# Nanobody mutations against a cyanobacterial ketohydroxyglutarate aldolase

Target, ketohydroxyglutarate aldolase from Cyanophyceae (possibly a single domain): MANVQVTVSVADDHLDRLLEVAEDLQEHGMKIDQVMDQVGIVTGSCPSGDLPALRRVPGVEHVESAQTFHLSPPHSKIQ

Starting nanobody (VHH): EVQLVESGGGLVQAGGSLRLSCAASGFTLMVSSMGWYRQAPGKQRVVVASIDVRGTTDYPDSVKGRFTISRDNAKNTVYLQMNSLKPEDTAVYYCAKFLRSTLTADHWGQGTQVTVSS

Predicted structure:
Amino acid sequence: MANVQVTVSVADDHLDRLLEVAEDLQEHGMKIDQVMDQVGIVTGSCPSGDLPALRRVPGVEHVESAQTFHLSPPHSKIQ
Amino acid sequence: EVQLVESGGGLVQAGGSLRLSCAASGFTLMVSSMGWYRQAPGKQRVVVASIDVRGTTDYPDSVKGRFTISRDNAKNTVYLQMNSLKPEDTAVYYCAKFLRSTLTADHWGQGTQVTVSS
């Protein structure tokens, strides 16, 4: 299963526990690259099949992945 | 895969000190809760130190004030500083990774032998 780059935003009511949310994300298959305290963002990668599990971690607001942007925009051809 | 490799054990006189190291790989230490366990011959493995993601540490009374757990996230390494060692500290020492969801260890290393002579 291919690894995809992911960006996870953490809900406002969990920002004081951001490291614990990141620990939970790792337990659900995410490899953690950065924890960005100032903006409540956790970045890293995971197997694409584990994305639904990340969305269910308490405190996760949104999961954005490179898999959703895997197709190159046709901007060079359309320009 | 999670791998934990302990080192720094050995033979030491009572009252002496040792520093154990645990090289971690296959996971991000900064967002992991870690601990040290020991097992004396014929005994159950017991916790002697823990550290959570916030750096909060805990110790049983038998080692409190003598043992200090720490970690270096940049080196992906956990340490156990053991001072004022006693013969009853003789055991195999294991580095362990906790699951936050169950508060139990899910991975251990091979262990490192600490022997304290009187």

The site centred on an acidic target helix bearing E20, E23, D24 and E27, along with L19, A22 and Q26. Strand residues I32 and V35 and loop residues D16, R17 and D37 lay nearby. Numbering is sequential along each chain, not by an antibody scheme, and every mutation was in the binder. All structures and outcomes were computed predictions, and none was confirmed by experiment.

## CDR1 and CDR3 along the helix and strand

The first design combined M30F and S32D in CDR1 with R100Q in CDR3. M30 had rested against target V35, and S32 had hydrogen-bonded to target Q26. R100 had lain across target E20 and E23, with a salt bridge to D24 and a backbone hydrogen bond to E27. Computed binding went down sharply, and the binder could not be placed reliably. Removing a positive charge and adding a negative one probably suited the acidic helix poorly, though no single mutation could be blamed.

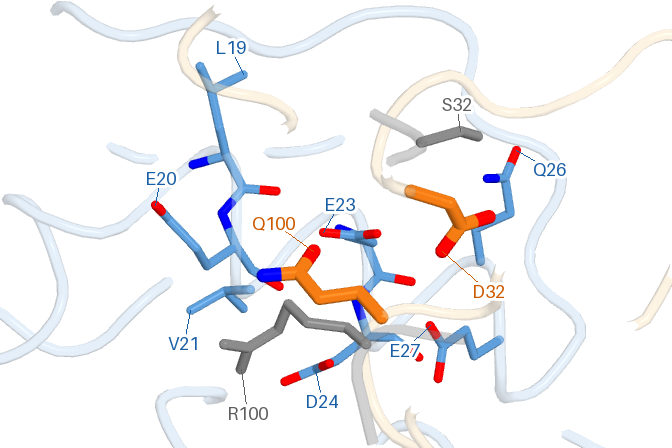
R100Q and S32D overlaid on the earlier pose near target E20, E23, D24, Q26 and E27, with old side chains gray, new ones orange and target residues blue. Only one of the repeated predictions is pictured each time, with dashes for its possible hydrogen bonds; the description keeps to bonds found in a majority of the models.

M30L alone changed the starting design's contact with target V35. It was predicted to be harmful. No dependable pose emerged, so contacts could not explain the result; branched leucine may have lacked methionine's reach.

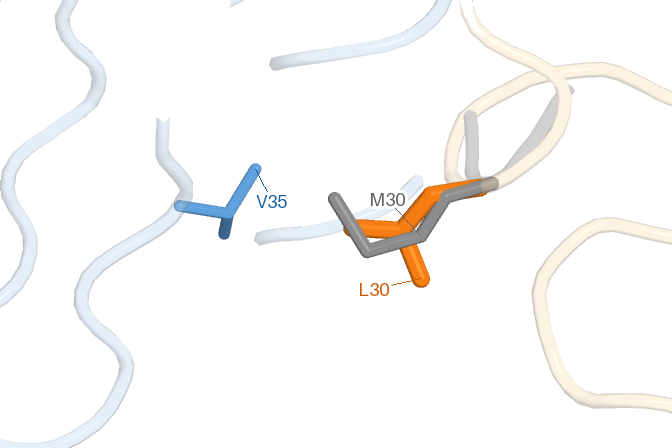
M30L beside target V35.

Next came T28L, M30R and S33T together in CDR1. T28 had touched target I32 and hydrogen-bonded to its backbone, while its own backbone bonded to Q26. M30 had met target V35, and S33 had held target E23 through backbone and side-chain hydrogen bonds. Computed binding went up, and this design became the running best. R30 formed a salt bridge with target D37, T33 kept the bonds to E23, and L28 gave up only the hydrogen bond to I32. Binder V31 lost contact with target Q26 and I32. The new charge pair was a plausible source of the gain, but the mutations were not separated.

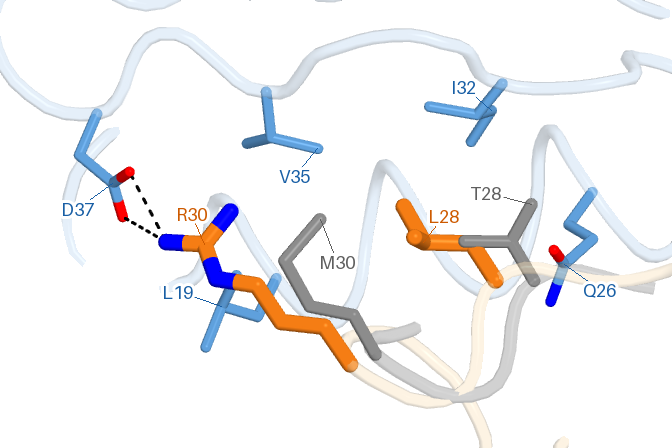
T28L and M30R with target Q26, I32, V35 and D37.

S101I replaced a CDR3 serine that only grazed target E27 in the running best. The mutation was expected to hurt badly. Isoleucine found no stable target contact, and binder R54 stopped packing against target L19 and E20. A bulky hydrophobic group probably fitted poorly at this acidic edge.

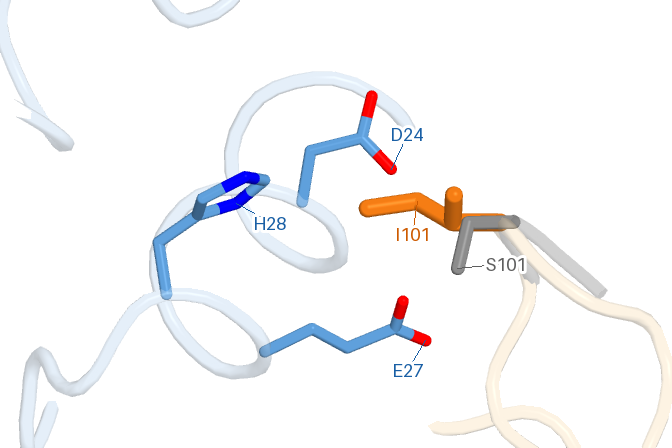
S101I near target D24, E27 and H28.

In CDR1, V31I added a carbon to a valine nestled against target A22 and E23. Computed binding went down. Isoleucine touched target A22, Q26 and I32, while in CDR2, V53 lost target E23 and R54 lost target L19. The extra bulk may have nudged the neighbouring loop off the helix.

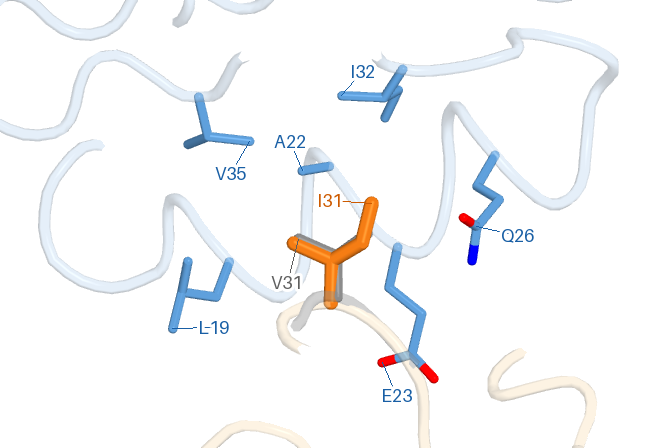
V31I among target A22, E23, Q26 and I32.

R30Y exchanged the arginine paired with target D37 for a neutral aromatic residue. It was predicted to be very harmful. Tyrosine settled against target L19 instead, and the salt bridge vanished, as did the bond from binder L28 to target Q26 and the contact of binder R54 with L19. This suggested that the charge pair helped position CDR1.

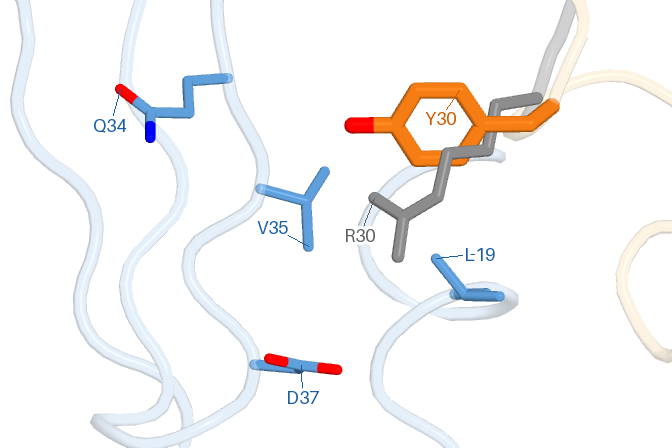
R30Y with target L19, V35 and D37.

T33Y put a large ring where threonine had hydrogen-bonded to target E23 through both backbone and side chain. Computed binding went down. Tyrosine hardly touched E23, probably because its size disrupted the close approach those bonds needed.

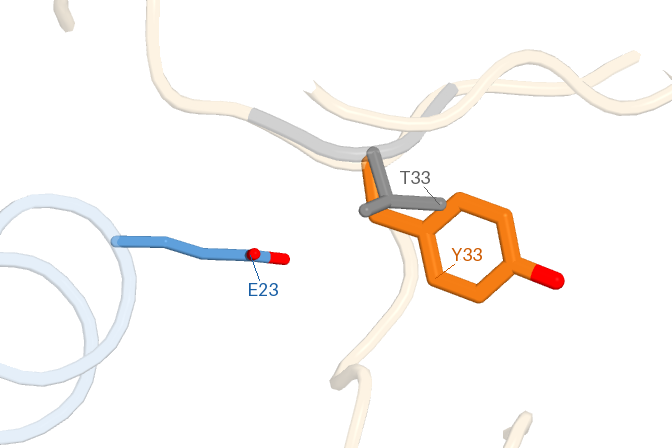
T33Y beside target E23.

## CDR2 and the rim of the interface

One design spanned the three CDRs with F27Q, R54F and F98H. F27 had only brushed target Q26, and F98 had skimmed target E23 and E27. R54 had packed against target L19 and E20, formed a salt bridge with E20 and hydrogen-bonded to the D16 backbone. The combination was expected to hurt greatly. F54 lay against target R17 and E20 without those polar bonds, Q27 leaned on Q26, and H98 stayed peripheral. Binder V31 gained a backbone hydrogen bond to target Q26, and V53 lost target E20. Losing the salt bridge may have contributed, but its share was unresolved.

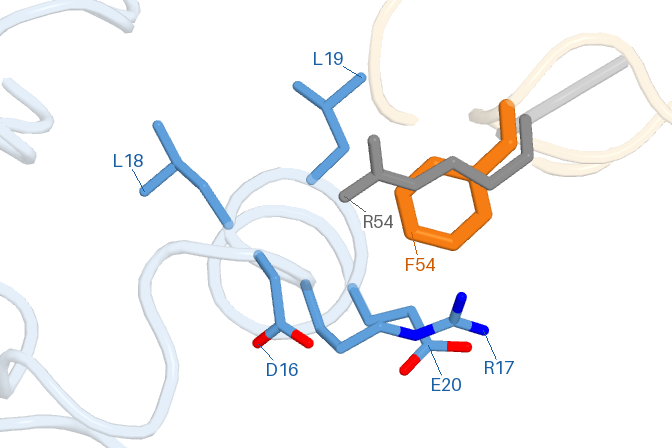
R54F near target D16, R17, L19 and E20.

F27Q was then made alone, at the CDR1 position that had scarcely reached target Q26. Computed binding went down steeply. Glutamine packed against Q26 and hydrogen-bonded to it, and the binder V31 backbone also bonded to it. However, binder L28 lost its backbone bond to Q26, and R54 lost target L19. Phenylalanine may have supported the shape of CDR1, a role that added polar contacts could not replace.

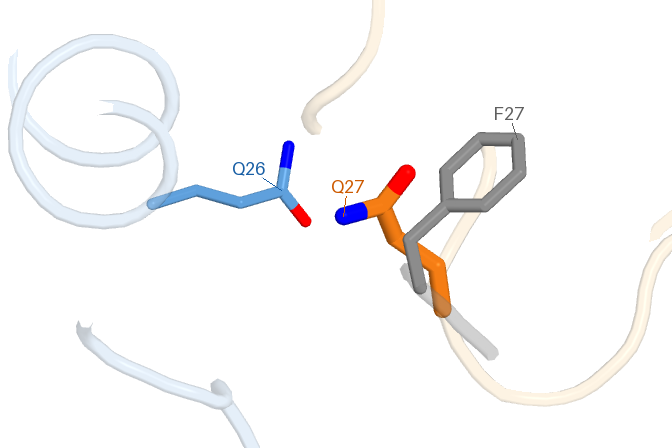
F27Q beside target Q26.

F98L shrank the CDR3 residue that had made only glancing contact with target E23 and E27. It was predicted to be helpful and was carried forward in the running best with T28L, M30R and S33T. Leucine touched the target just as lightly, so contacts did not explain the gain. It may have let CDR3 settle more comfortably.

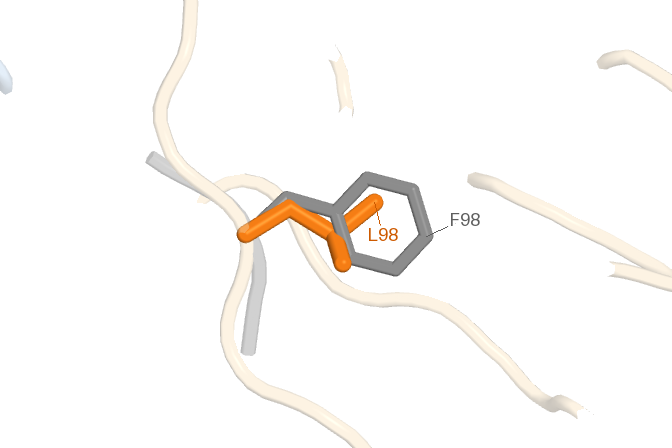
F98L, with no target residue close enough to be drawn.

## The loops around target E23

T33H replaced the threonine whose backbone and hydroxyl both held target E23. Computed binding went down. Histidine kept only the backbone bond. As with tyrosine, a ring seemed a poor substitute for a small hydroxyl group beside this carboxylate.

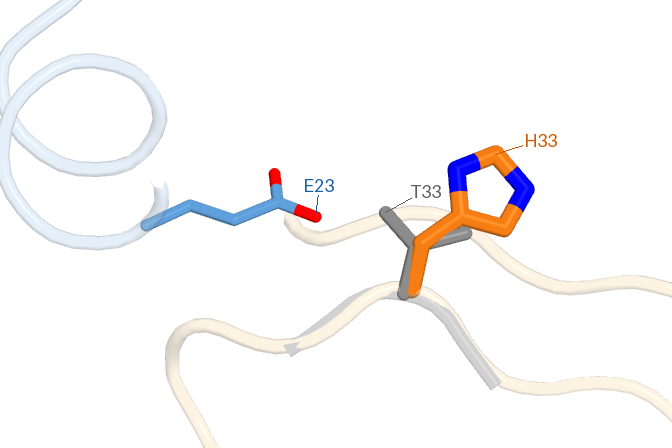
T33H beside target E23.

F27N, T33Y and L99K were made together. F27 had lightly touched target Q26, T33 had bonded to target E23, and L99 in CDR3 had rested on target E27. The design was predicted to be strongly harmful. N27 packed against and hydrogen-bonded to Q26, but Y33 and K99 barely met their glutamates. Binder R100 gained a salt bridge to target E23, while V31 lost its packing on E23 and R54 its packing on E20. Earlier designs cast suspicion on positions 27 and 33, leaving lysine's own effect unknown.

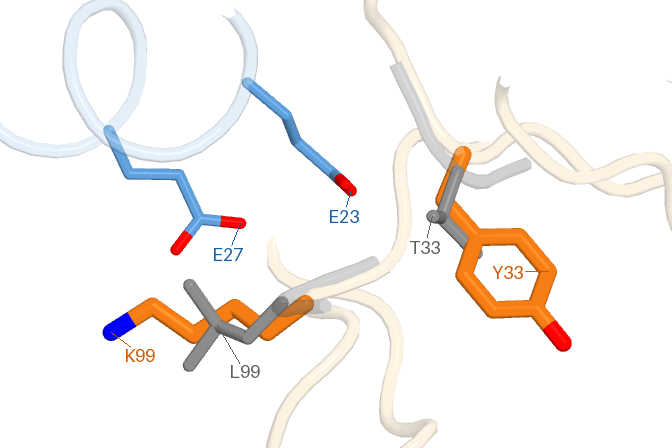
T33Y and L99K with target E23 and E27.

V53L lengthened the CDR2 valine seated against target L19, E20 and E23. Computed binding went down by a wide margin. Leucine touched the same residues and binder R100 gained a salt bridge to E23, but binder R54 no longer packed against E20. The longer side chain may have crowded a snug fit.

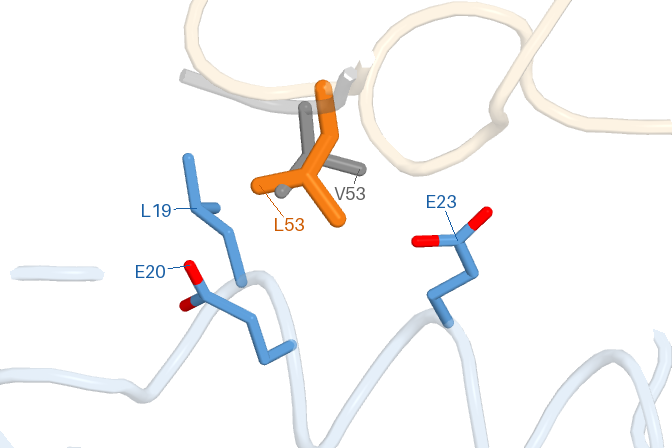
V53L against target L19, E20 and E23.

V31F introduced a ring where valine had contacted target A22 and E23. It was expected to hurt. Phenylalanine spread over target L19, A22, I32 and V35, and its backbone bonded to Q26. Meanwhile binder L28 lost target I32, and R30 lost both its D37 salt bridge and a hydrogen bond that it had made to the V35 backbone in the running best. Like isoleucine, the larger residue apparently gained contacts at its neighbours' expense.

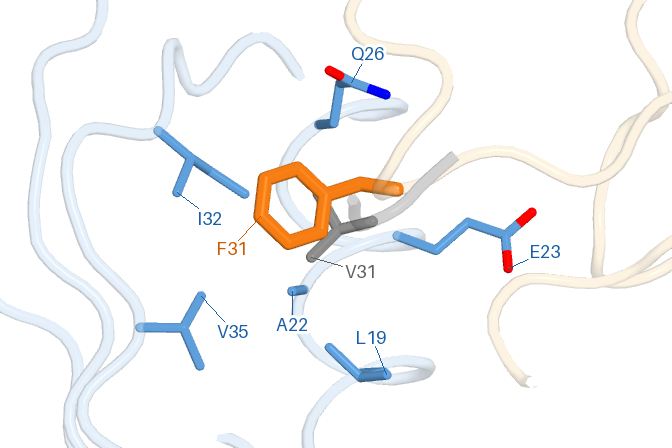
V31F among target L19, A22, Q26, I32 and V35.

V53Y placed an aromatic residue at valine's contact with target L19, E20 and E23. It was predicted to be very harmful, and the binder's placement became uncertain. Together with V53L, this suggested little room for anything larger than valine.

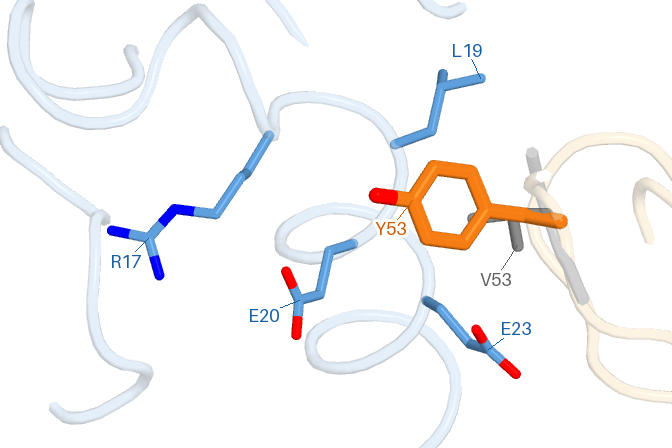
V53Y near target L19, E20 and E23.

## Strand contacts and the acidic helix face

F27T, L28R and R30K changed CDR1 together. F27 had grazed target Q26, L28 had packed against target I32 with a backbone bond to Q26, and R30 had engaged target V35 and D37. Computed binding went down sharply. No reliable pose was available to assign a cause. Lysine preserved the charge at position 30, but the loss of two hydrophobic side chains may have unsettled the loop.

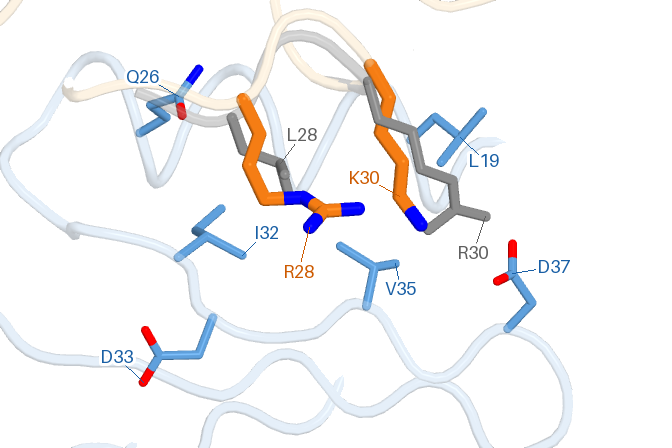
R30K and L28R overlaid on the earlier pose near target Q26, I32, V35 and D37.

Another design combined T33R, L98K and R100Y. T33 had bonded to target E23, and L98 had skimmed target E23 and E27. R100 had covered target E20 and E23, paired with D24 and bonded to E27 through its backbone. The set was expected to hurt severely. R33 kept its backbone bond and gained packing and a salt bridge with E23, while K98 only brushed E27. Y100 lay along E20, E23, D24 and E27 and kept the backbone bond, but the D24 salt bridge was gone. That loss or crowding at position 33 may have been responsible, though neither was isolated.

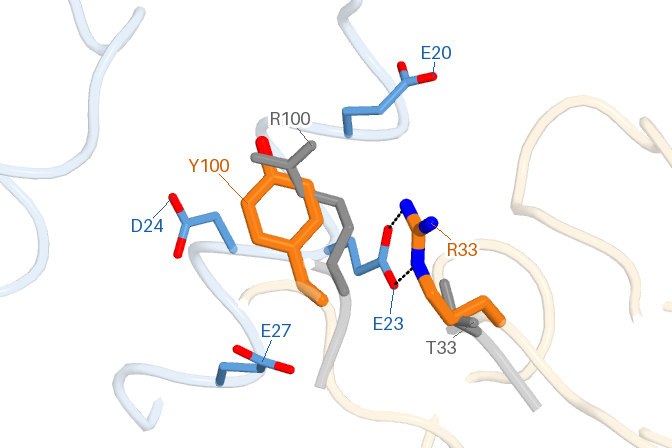
R100Y and T33R with target E20, E23, D24 and E27.

## The whole interface

The best design overall carried T28L, M30R, S33T and F98L. Its computed binding was far above that of the start, and its interface was predicted with moderate confidence.

Final nanobody: EVQLVESGGGLVQAGGSLRLSCAASGFLLRVSTMGWYRQAPGKQRVVVASIDVRGTTDYPDSVKGRFTISRDNAKNTVYLQMNSLKPEDTAVYYCAKLLRSTLTADHWGQGTQVTVSS

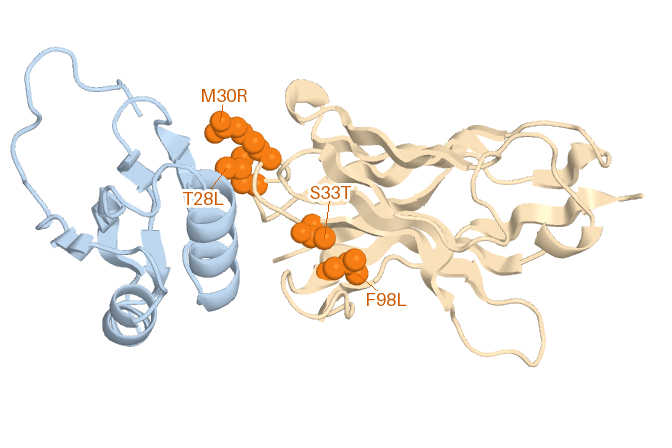
The final complex, with the target pale blue, the binder pale orange and side chains differing from the start as orange spheres.

The predictions favored a binder with arginines facing the target's acids: R30 at D37, R54 at E20 and R100 at D24. Of these, only R30 was replaced on its own. Between them, compact residues were preferred, with valine at binder positions 31 and 53 and a small hydroxyl side chain at 33 to hold target E23. The best design also had L28 against target I32, S32 bonded to target Q26 and L99 against target E27, although their separate contributions were untested.

At the binder's rim, the predictions favored phenylalanine at 27, leucine at 98 and serine at 101, despite little direct target contact. They argued against enlarging either valine, placing rings at 33, making 27 polar, putting hydrophobic bulk at 101 or giving up the salt bridges. New contacts were repeatedly not enough to raise computed binding when neighbouring residues lost theirs.